The surface covered by this 91-residue minibinder was a stretch of helices and connecting loops, mostly polar or charged with a few hydrophobic side chains among them. It belonged to a STAS-like domain-containing protein from Bacteroidota, possibly just one domain of it. Nothing was measured experimentally, and all structures and binding effects are computational predictions.

Target sequence: MILNISTVINQSNAISHSDGLRLYDYVITNLKGKDFILSFGGINRVSTAFLNASIGKLFVDGYFSESFIDKTSTKEIILKKIESVISNAKNPDIYNQAVNDAQQFC

Starting binder: SNSSFYGMSENQISLAILLDKASELKKRIRKALKKAKSKKKIRQLKRLLRLAEEMEDKMVENEDQSDAYILVIYAKTLKNFFKELDEIKAQ

Predicted starting complex, target first:
Amino acid sequence: MILNISTVINQSNAISHSDGLRLYDYVITNLKGKDFILSFGGINRVSTAFLNASIGKLFVDGYFSESFIDKTSTKEIILKKIESVISNAKNPDIYNQAVNDAQQFC
Amino acid sequence: SNSSFYGMSENQISLAILLDKASELKKRIRKALKKAKSKKKIRQLKRLLRLAEEMEDKMVENEDQSDAYILVIYAKTLKNFFKELDEIKAQ
Repeated sequence: MILNISTVINQSNAISHSDGLRLYDYVITNLKGKDFILSFGGINRVSTAFLNASIGKLFVDGYFSESFIDKTSTKEIILKKIESVISNAKNPDIYNQAVNDAQQFC
Repeated sequence: SNSSFYGMSENQISLAILLDKASELKKRIRKALKKAKSKKKIRQLKRLLRLAEEMEDKMVENEDQSDAYILVIYAKTLKNFFKELDEIKAQ
């Protein structure tokens, strides 16, 4: 199954952290335990905040791997951001520091 | 449950919060545009929406270079845009 991100968030820009959480919630609610491919078709811009909340969280929680992205429809700059997000998710020292720092602002 | 900010630096978290506020601002401007009847209000709201979109684009474009100083500027600019929206709505 191919999931169009632009349809799920009803937008052509994937920018906000909260929109990333909307994508995450959609996937775990509707596609948990199913084979799916994410498509960035129709997405013009992507932020790391969106990617961390969606793809990063899916990866950490065990619902995602890089093979789940339709690379033929995804701009190279978006692919590079996804690689960075997954690389950071694999580095526990960076994750632990970010969580500690966030508690100072909230 | 799991943190939604995992794997993010302090500056990345601050930027994510500001991007969420920019998204809310754009939503409120679009809602005000649906209700606006005067050409003056519509023009002002369209200009503000364009400014909010341009700022959002800059925040995304420069996300890797955002430090505490730049993040304060973004926060102040967004606060001013929310204030300007309220002023336009009160006309």

Each trial changed the template, meaning the best binder up to that point, and was compared with it.

The first trial was Y6E+M8Y+I13S+D20L. Binder Y6 had rested on target V60, A89 and Y95, M8 on target N52 and I13 on target A102, while D20 hydrogen-bonded to target H17 and S18. As a result of these changes, much predicted affinity was lost. No reliable pose emerged, perhaps because hydrophobic packing and polar anchoring were removed together.

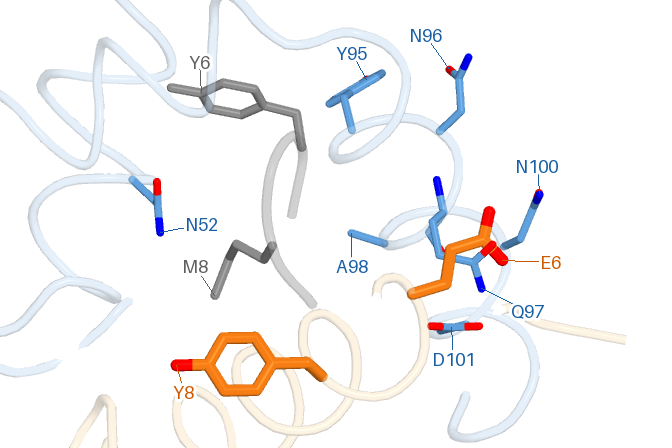
Y6E and M8Y overlaid on the template's pose near target N52, Y95 and D101, with old side chains gray, new ones orange and target residues blue. Here and below, any dashes link polar atoms that lie close in one sampled model; a bond that most other predictions lack is treated as absent in the text.

Next came S3D+E56V+E63K. Binder S3 had grazed target K57 and Y95, E56 lay against target I15, and E63 made hydrogen bonds to target T48 and a salt bridge to target K81. The changes greatly decreased predicted affinity, and the binder could not be placed with confidence. A lysine facing target K81 would turn attraction into repulsion, although that change was not isolated.

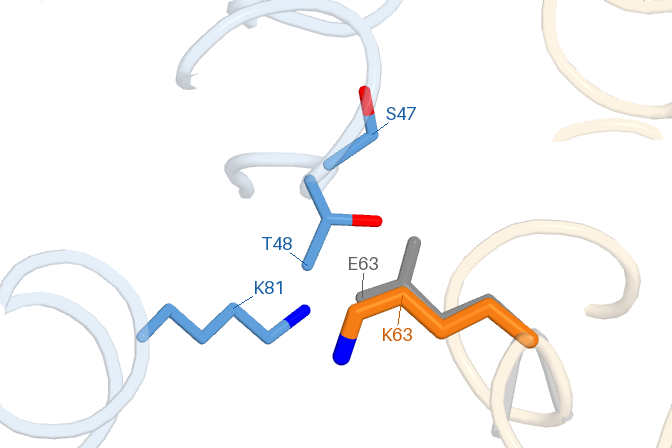
E63K overlaid on the template's pose, with target S47, T48 and K81.

M8K+D20S+E63A replaced the methionine against target N52 and the acids bonded to target H17, S18, T48 and K81. With these changes, the binder was expected to bind far worse. Its position was uncertain, plausibly because serine is short and alanine has no side-chain group for hydrogen bonding.

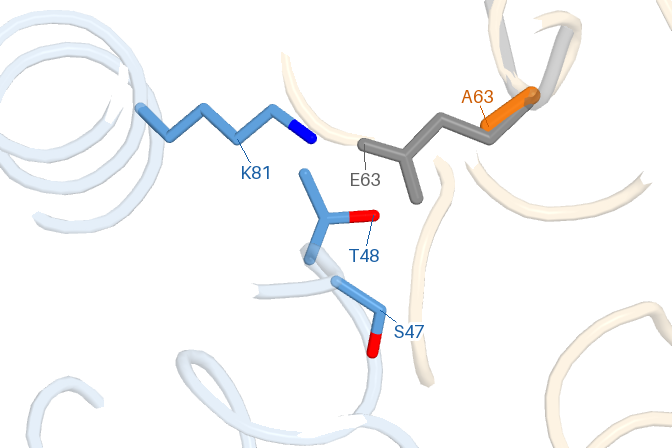
E63A superimposed on the template's pose beside target S47, T48 and K81.

Y6K+D20E+V60I altered the same tyrosine and aspartate as the first trial, plus a helix 2 valine that touched target I15, R45 and S47. Predicted affinity was lost. The pose shifted, with binder K6 on target V60 and P92 but off A89 and Y95, and binder I60 touching only target I15. Binder E20 kept the hydrogen bonds, so the thinner packing seemed the likelier cause.

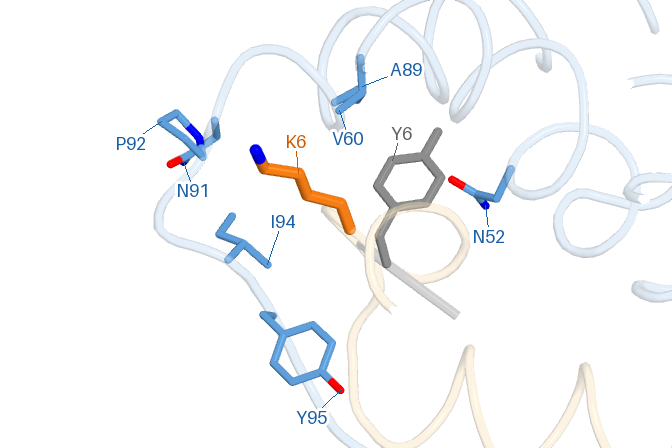
Y6K among target V60, A89, P92 and Y95.

In Y6Q+E10R+A16F+E56D, the binder's tyrosine was replaced along with E10, near the like-charged target D101, A16, against target H17, and E56, against target I15. The combination sharply decreased computed affinity and gave no dependable pose. Any relief of charge repulsion may have been outweighed by losing the tyrosine ring or crowding the histidine.

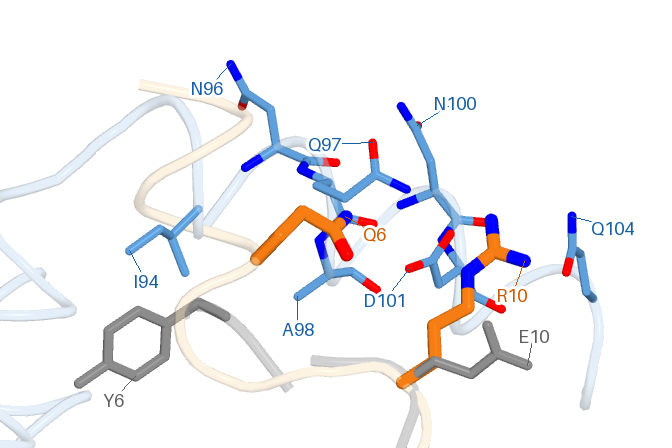
Y6Q and E10R overlaid on the template's pose near target I94, A98 and D101.

N2A+E56T+E63L involved a binder asparagine with no lasting contact and the glutamates at target I15 and at target T48 and K81. The variant was predicted to bind far worse. No convincing complex formed in the model, and leucine could not have supplied the polar bonds of binder E63.

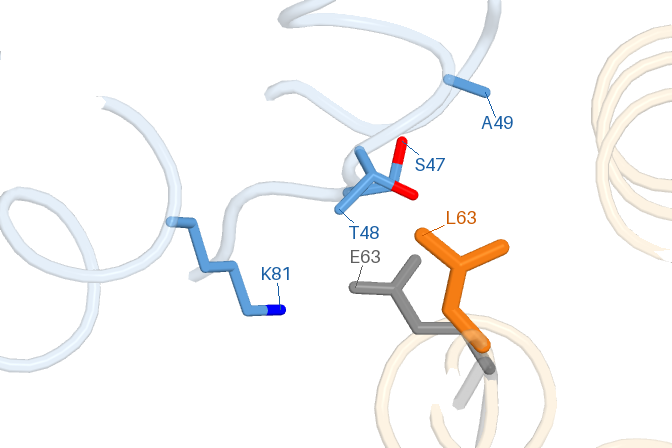
E63L superimposed on the template's pose, with target S47, T48, A49 and K81.

E56I was then tried alone, replacing the helix 2 glutamate that lay on target I15. As a result, predicted affinity fell. The pose was unreliable, so no contacts explained why a hydrophobic side chain fared poorly beside a hydrophobic partner in this template.

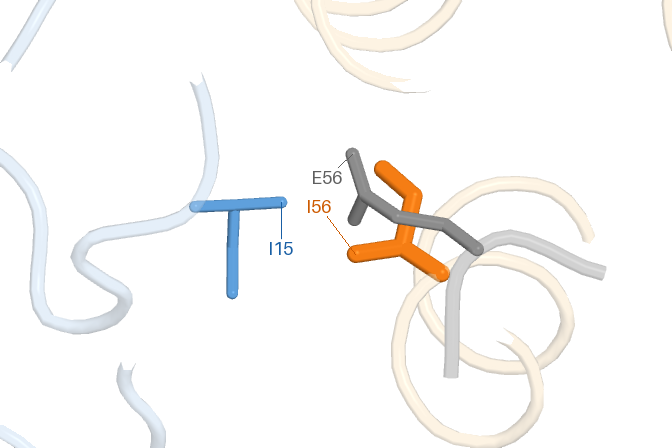
E56I beside target I15.

L19T+E56R+E63L replaced two binder residues touching target I15, together with the glutamate at target T48 and K81. These changes decreased predicted affinity by a wide margin, again without a trustworthy pose. Every variant lacking binder E63 had now fared much worse, which suggested an anchor, though other changes always accompanied its loss.

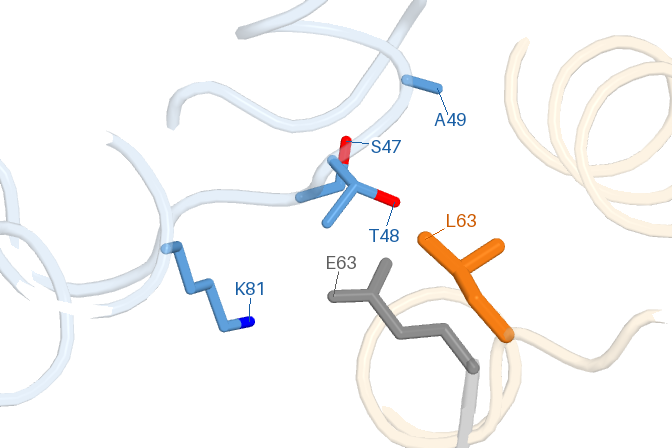
E63L laid over the template's pose near target T48 and K81.

S4A removed a hydroxyl from the binder's N-terminal loop, where the serine touched target L21 and its backbone hydrogen-bonded to target H17. With it, the binder was expected to bind worse. The alanine kept the backbone bond and met target A53 and K57 instead of L21, while binder G7 gained a backbone bond to target N88. These contacts did not readily account for the decline.

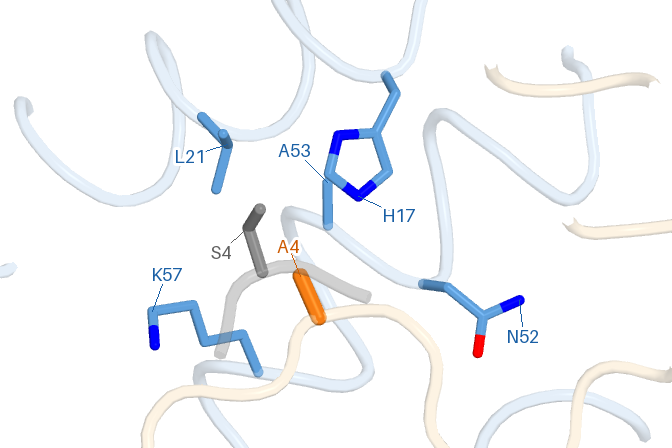
S4A with target H17, L21, A53 and K57.

A16T enlarged a helix 1 alanine that sat against target H17. Modelled affinity was lost. The threonine touched target H17 and A49, but binder S4 let go of target H17 and L21, and binder Y6 of target A89. The branched side chain may have nudged the neighbouring loop out of place.

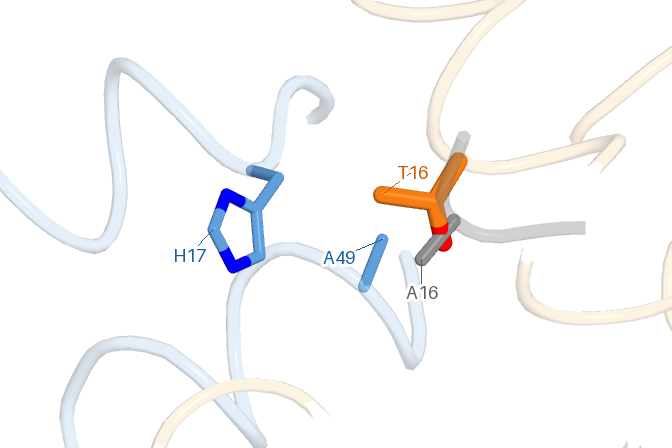
A16T next to target H17 and A49.

F5Y+K26F+E53D+D57K followed. Binder F5 had leaned on target H17, K26 and E53 had no persistent contact, and D57 held target R45 through a salt bridge and a backbone hydrogen bond. The changes greatly increased predicted affinity, and the variant became the template. In a shifted pose, binder D53 took over the salt bridge, K57 lay against target R45, Y5 touched target H17 and V99, and F26 made no steady contact. Binder Y6 also gained packing and a backbone bond at target N52. Moving the acid one helical turn may have allowed a better fit, but no single change could be credited.

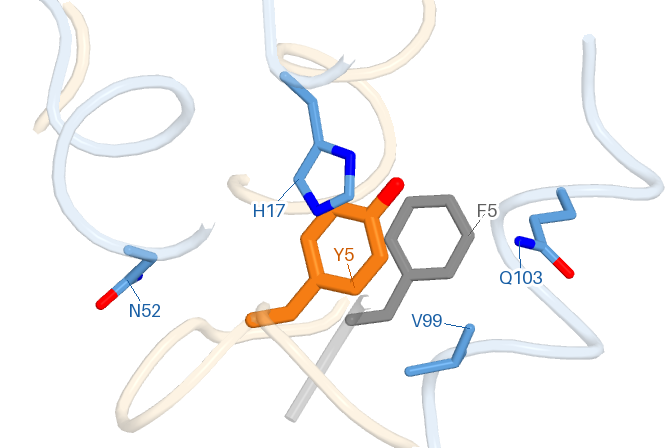
F5Y with target H17, N52, V99 and Q103.

S14I+L18W+D53Y+V60L was made on this new template. Binder S14 had brushed the target's C-terminal end, L18 had no regular partner, D53 paired with target R45, and V60 touched target I15, R45 and S47. The variant was predicted to bind far worse. Binder L60 kept the valine's partners and I14 and W18 found none, while Y53 only grazed target N13 and R45. A salt bridge from binder E56 to target R45 also disappeared, leaving that arginine close to binder K57 without either compensating acid, a likely penalty.

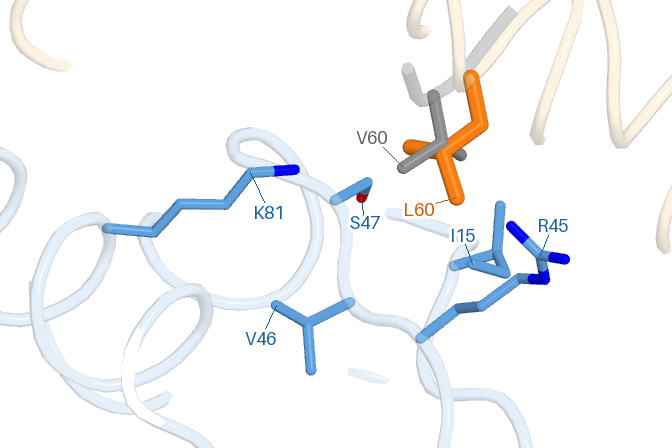
V60L among target I15, R45, S47 and K81.

L19I+D53T+E56F changed two binder residues on target I15, L19 and E56, and both acids paired with target R45, D53 and E56. A large amount of predicted affinity was lost. There was no reliable pose to inspect, but the result again suggested that the arginine needed an acidic partner.

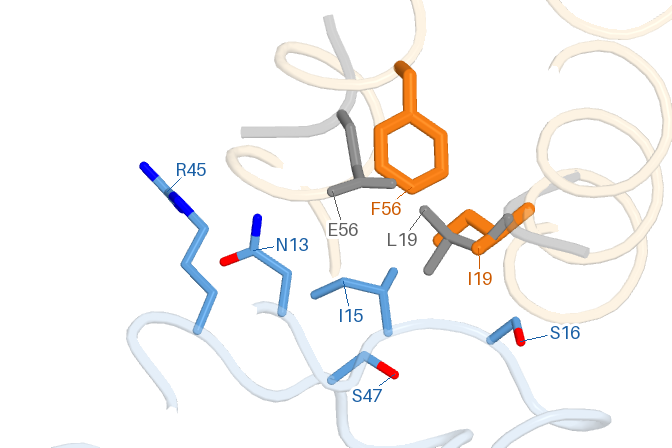
L19I and E56F near target N13, I15 and R45.

S4A+K27R+V72E revisited the binder serine, which now touched target A53 and still bonded to target H17, and changed two residues without steady contacts, in helices 1 and 3. The set increased predicted affinity and was carried forward. Binder A4 kept its backbone bond and touched target K57, and binder S3 gained a backbone bond to target H17. Neither R27 nor E72 of the binder engaged the target consistently. Since S4A alone had been unfavorable earlier, its companions or the shifted pose may have made the difference.

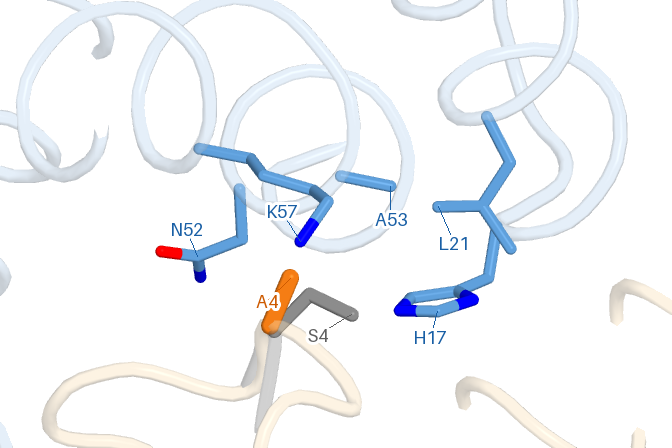
S4A near target H17, A53 and K57.

E56I was tried alone again, at a glutamate that now both lay on target I15 and paired with target R45. With this change, the binder was expected to bind better, and it became the template. The isoleucine kept the contact with target I15. Binder S23 joined it there and hydrogen-bonded to target Q11, and binder R27 bonded to the backbone of target I9, although a few N-terminal loop contacts were lost. With binder D53 now available for the arginine, the glutamate was probably dispensable, which might explain why the same change had opposite outcomes in the two templates.

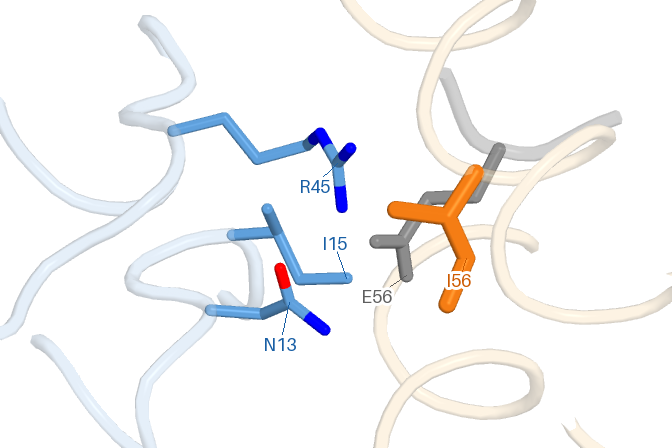
E56I with target N13, I15 and R45.

Y5F+E10A+D20E+I56S changed the binder tyrosine on target H17, a glutamate skimming target A102 and Q103, the aspartate bonded to target H17 and S18, and the isoleucine on target I15. Predicted affinity was essentially neither gained nor lost, and the template stayed. Binder F5 and E20 preserved their predecessors' main contacts, A10 met target A98 and D101, and S56 hydrogen-bonded to target R45. New contacts with target Q103 and F105 may have offset the reduced packing on target I15.

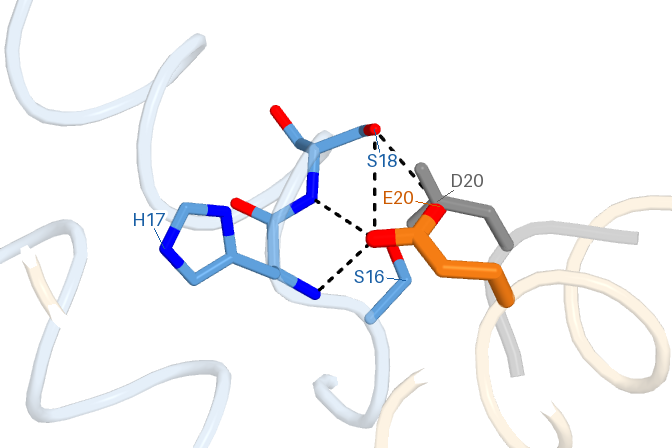
D20E with target S16, H17 and S18.

The best design overall therefore carried S4A+F5Y+K26F+K27R+E53D+E56I+D57K+V72E. It had a confidently modelled interface and was predicted to bind far better than the starting binder.

Final binder: SNSAYYGMSENQISLAILLDKASELFRRIRKALKKAKSKKKIRQLKRLLRLADEMIKKMVENEDQSDAYILEIYAKTLKNFFKELDEIKAQ

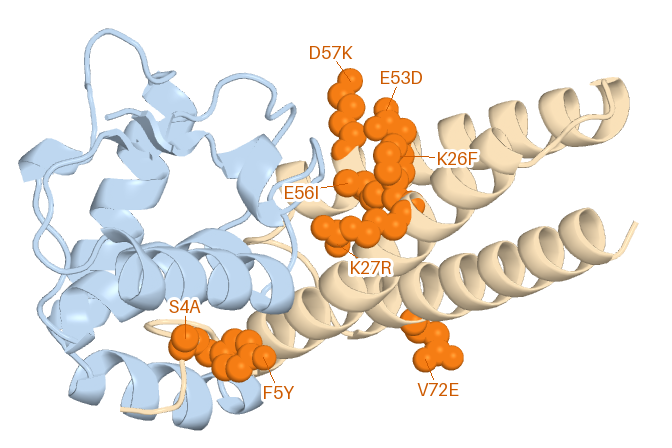
The final complex, with the target pale blue, the binder pale orange and the side chains that differ from the start as orange spheres.

For this target, the predictions favored three acidic anchors on the binder: position 20 for target H17 and S18, position 63 for target T48 and K81, and a partner for target R45, best supplied in the design with D53. Glutamate kept the hydrogen bonds at 20, and glutamate was the only residue that fared well at 63. They also favored aromatic rings in the binder's N-terminal loop, with tyrosine or phenylalanine at 5 against target H17, and tyrosine at 6 across target N52, V60 and A89. Around target I15, they favored binder L19, V60 and I56, the last only in a template that already had D53.

The things to avoid were removing those acids, replacing the ring at binder position 6, enlarging binder A16, and leaving target R45 beside a lysine with no compensating charge. Apart from the changes made singly at binder positions 4, 16 and 56, these preferences were inferred from combinations, and the two outcomes of E56I showed how much a predicted preference could depend on the rest of the binder.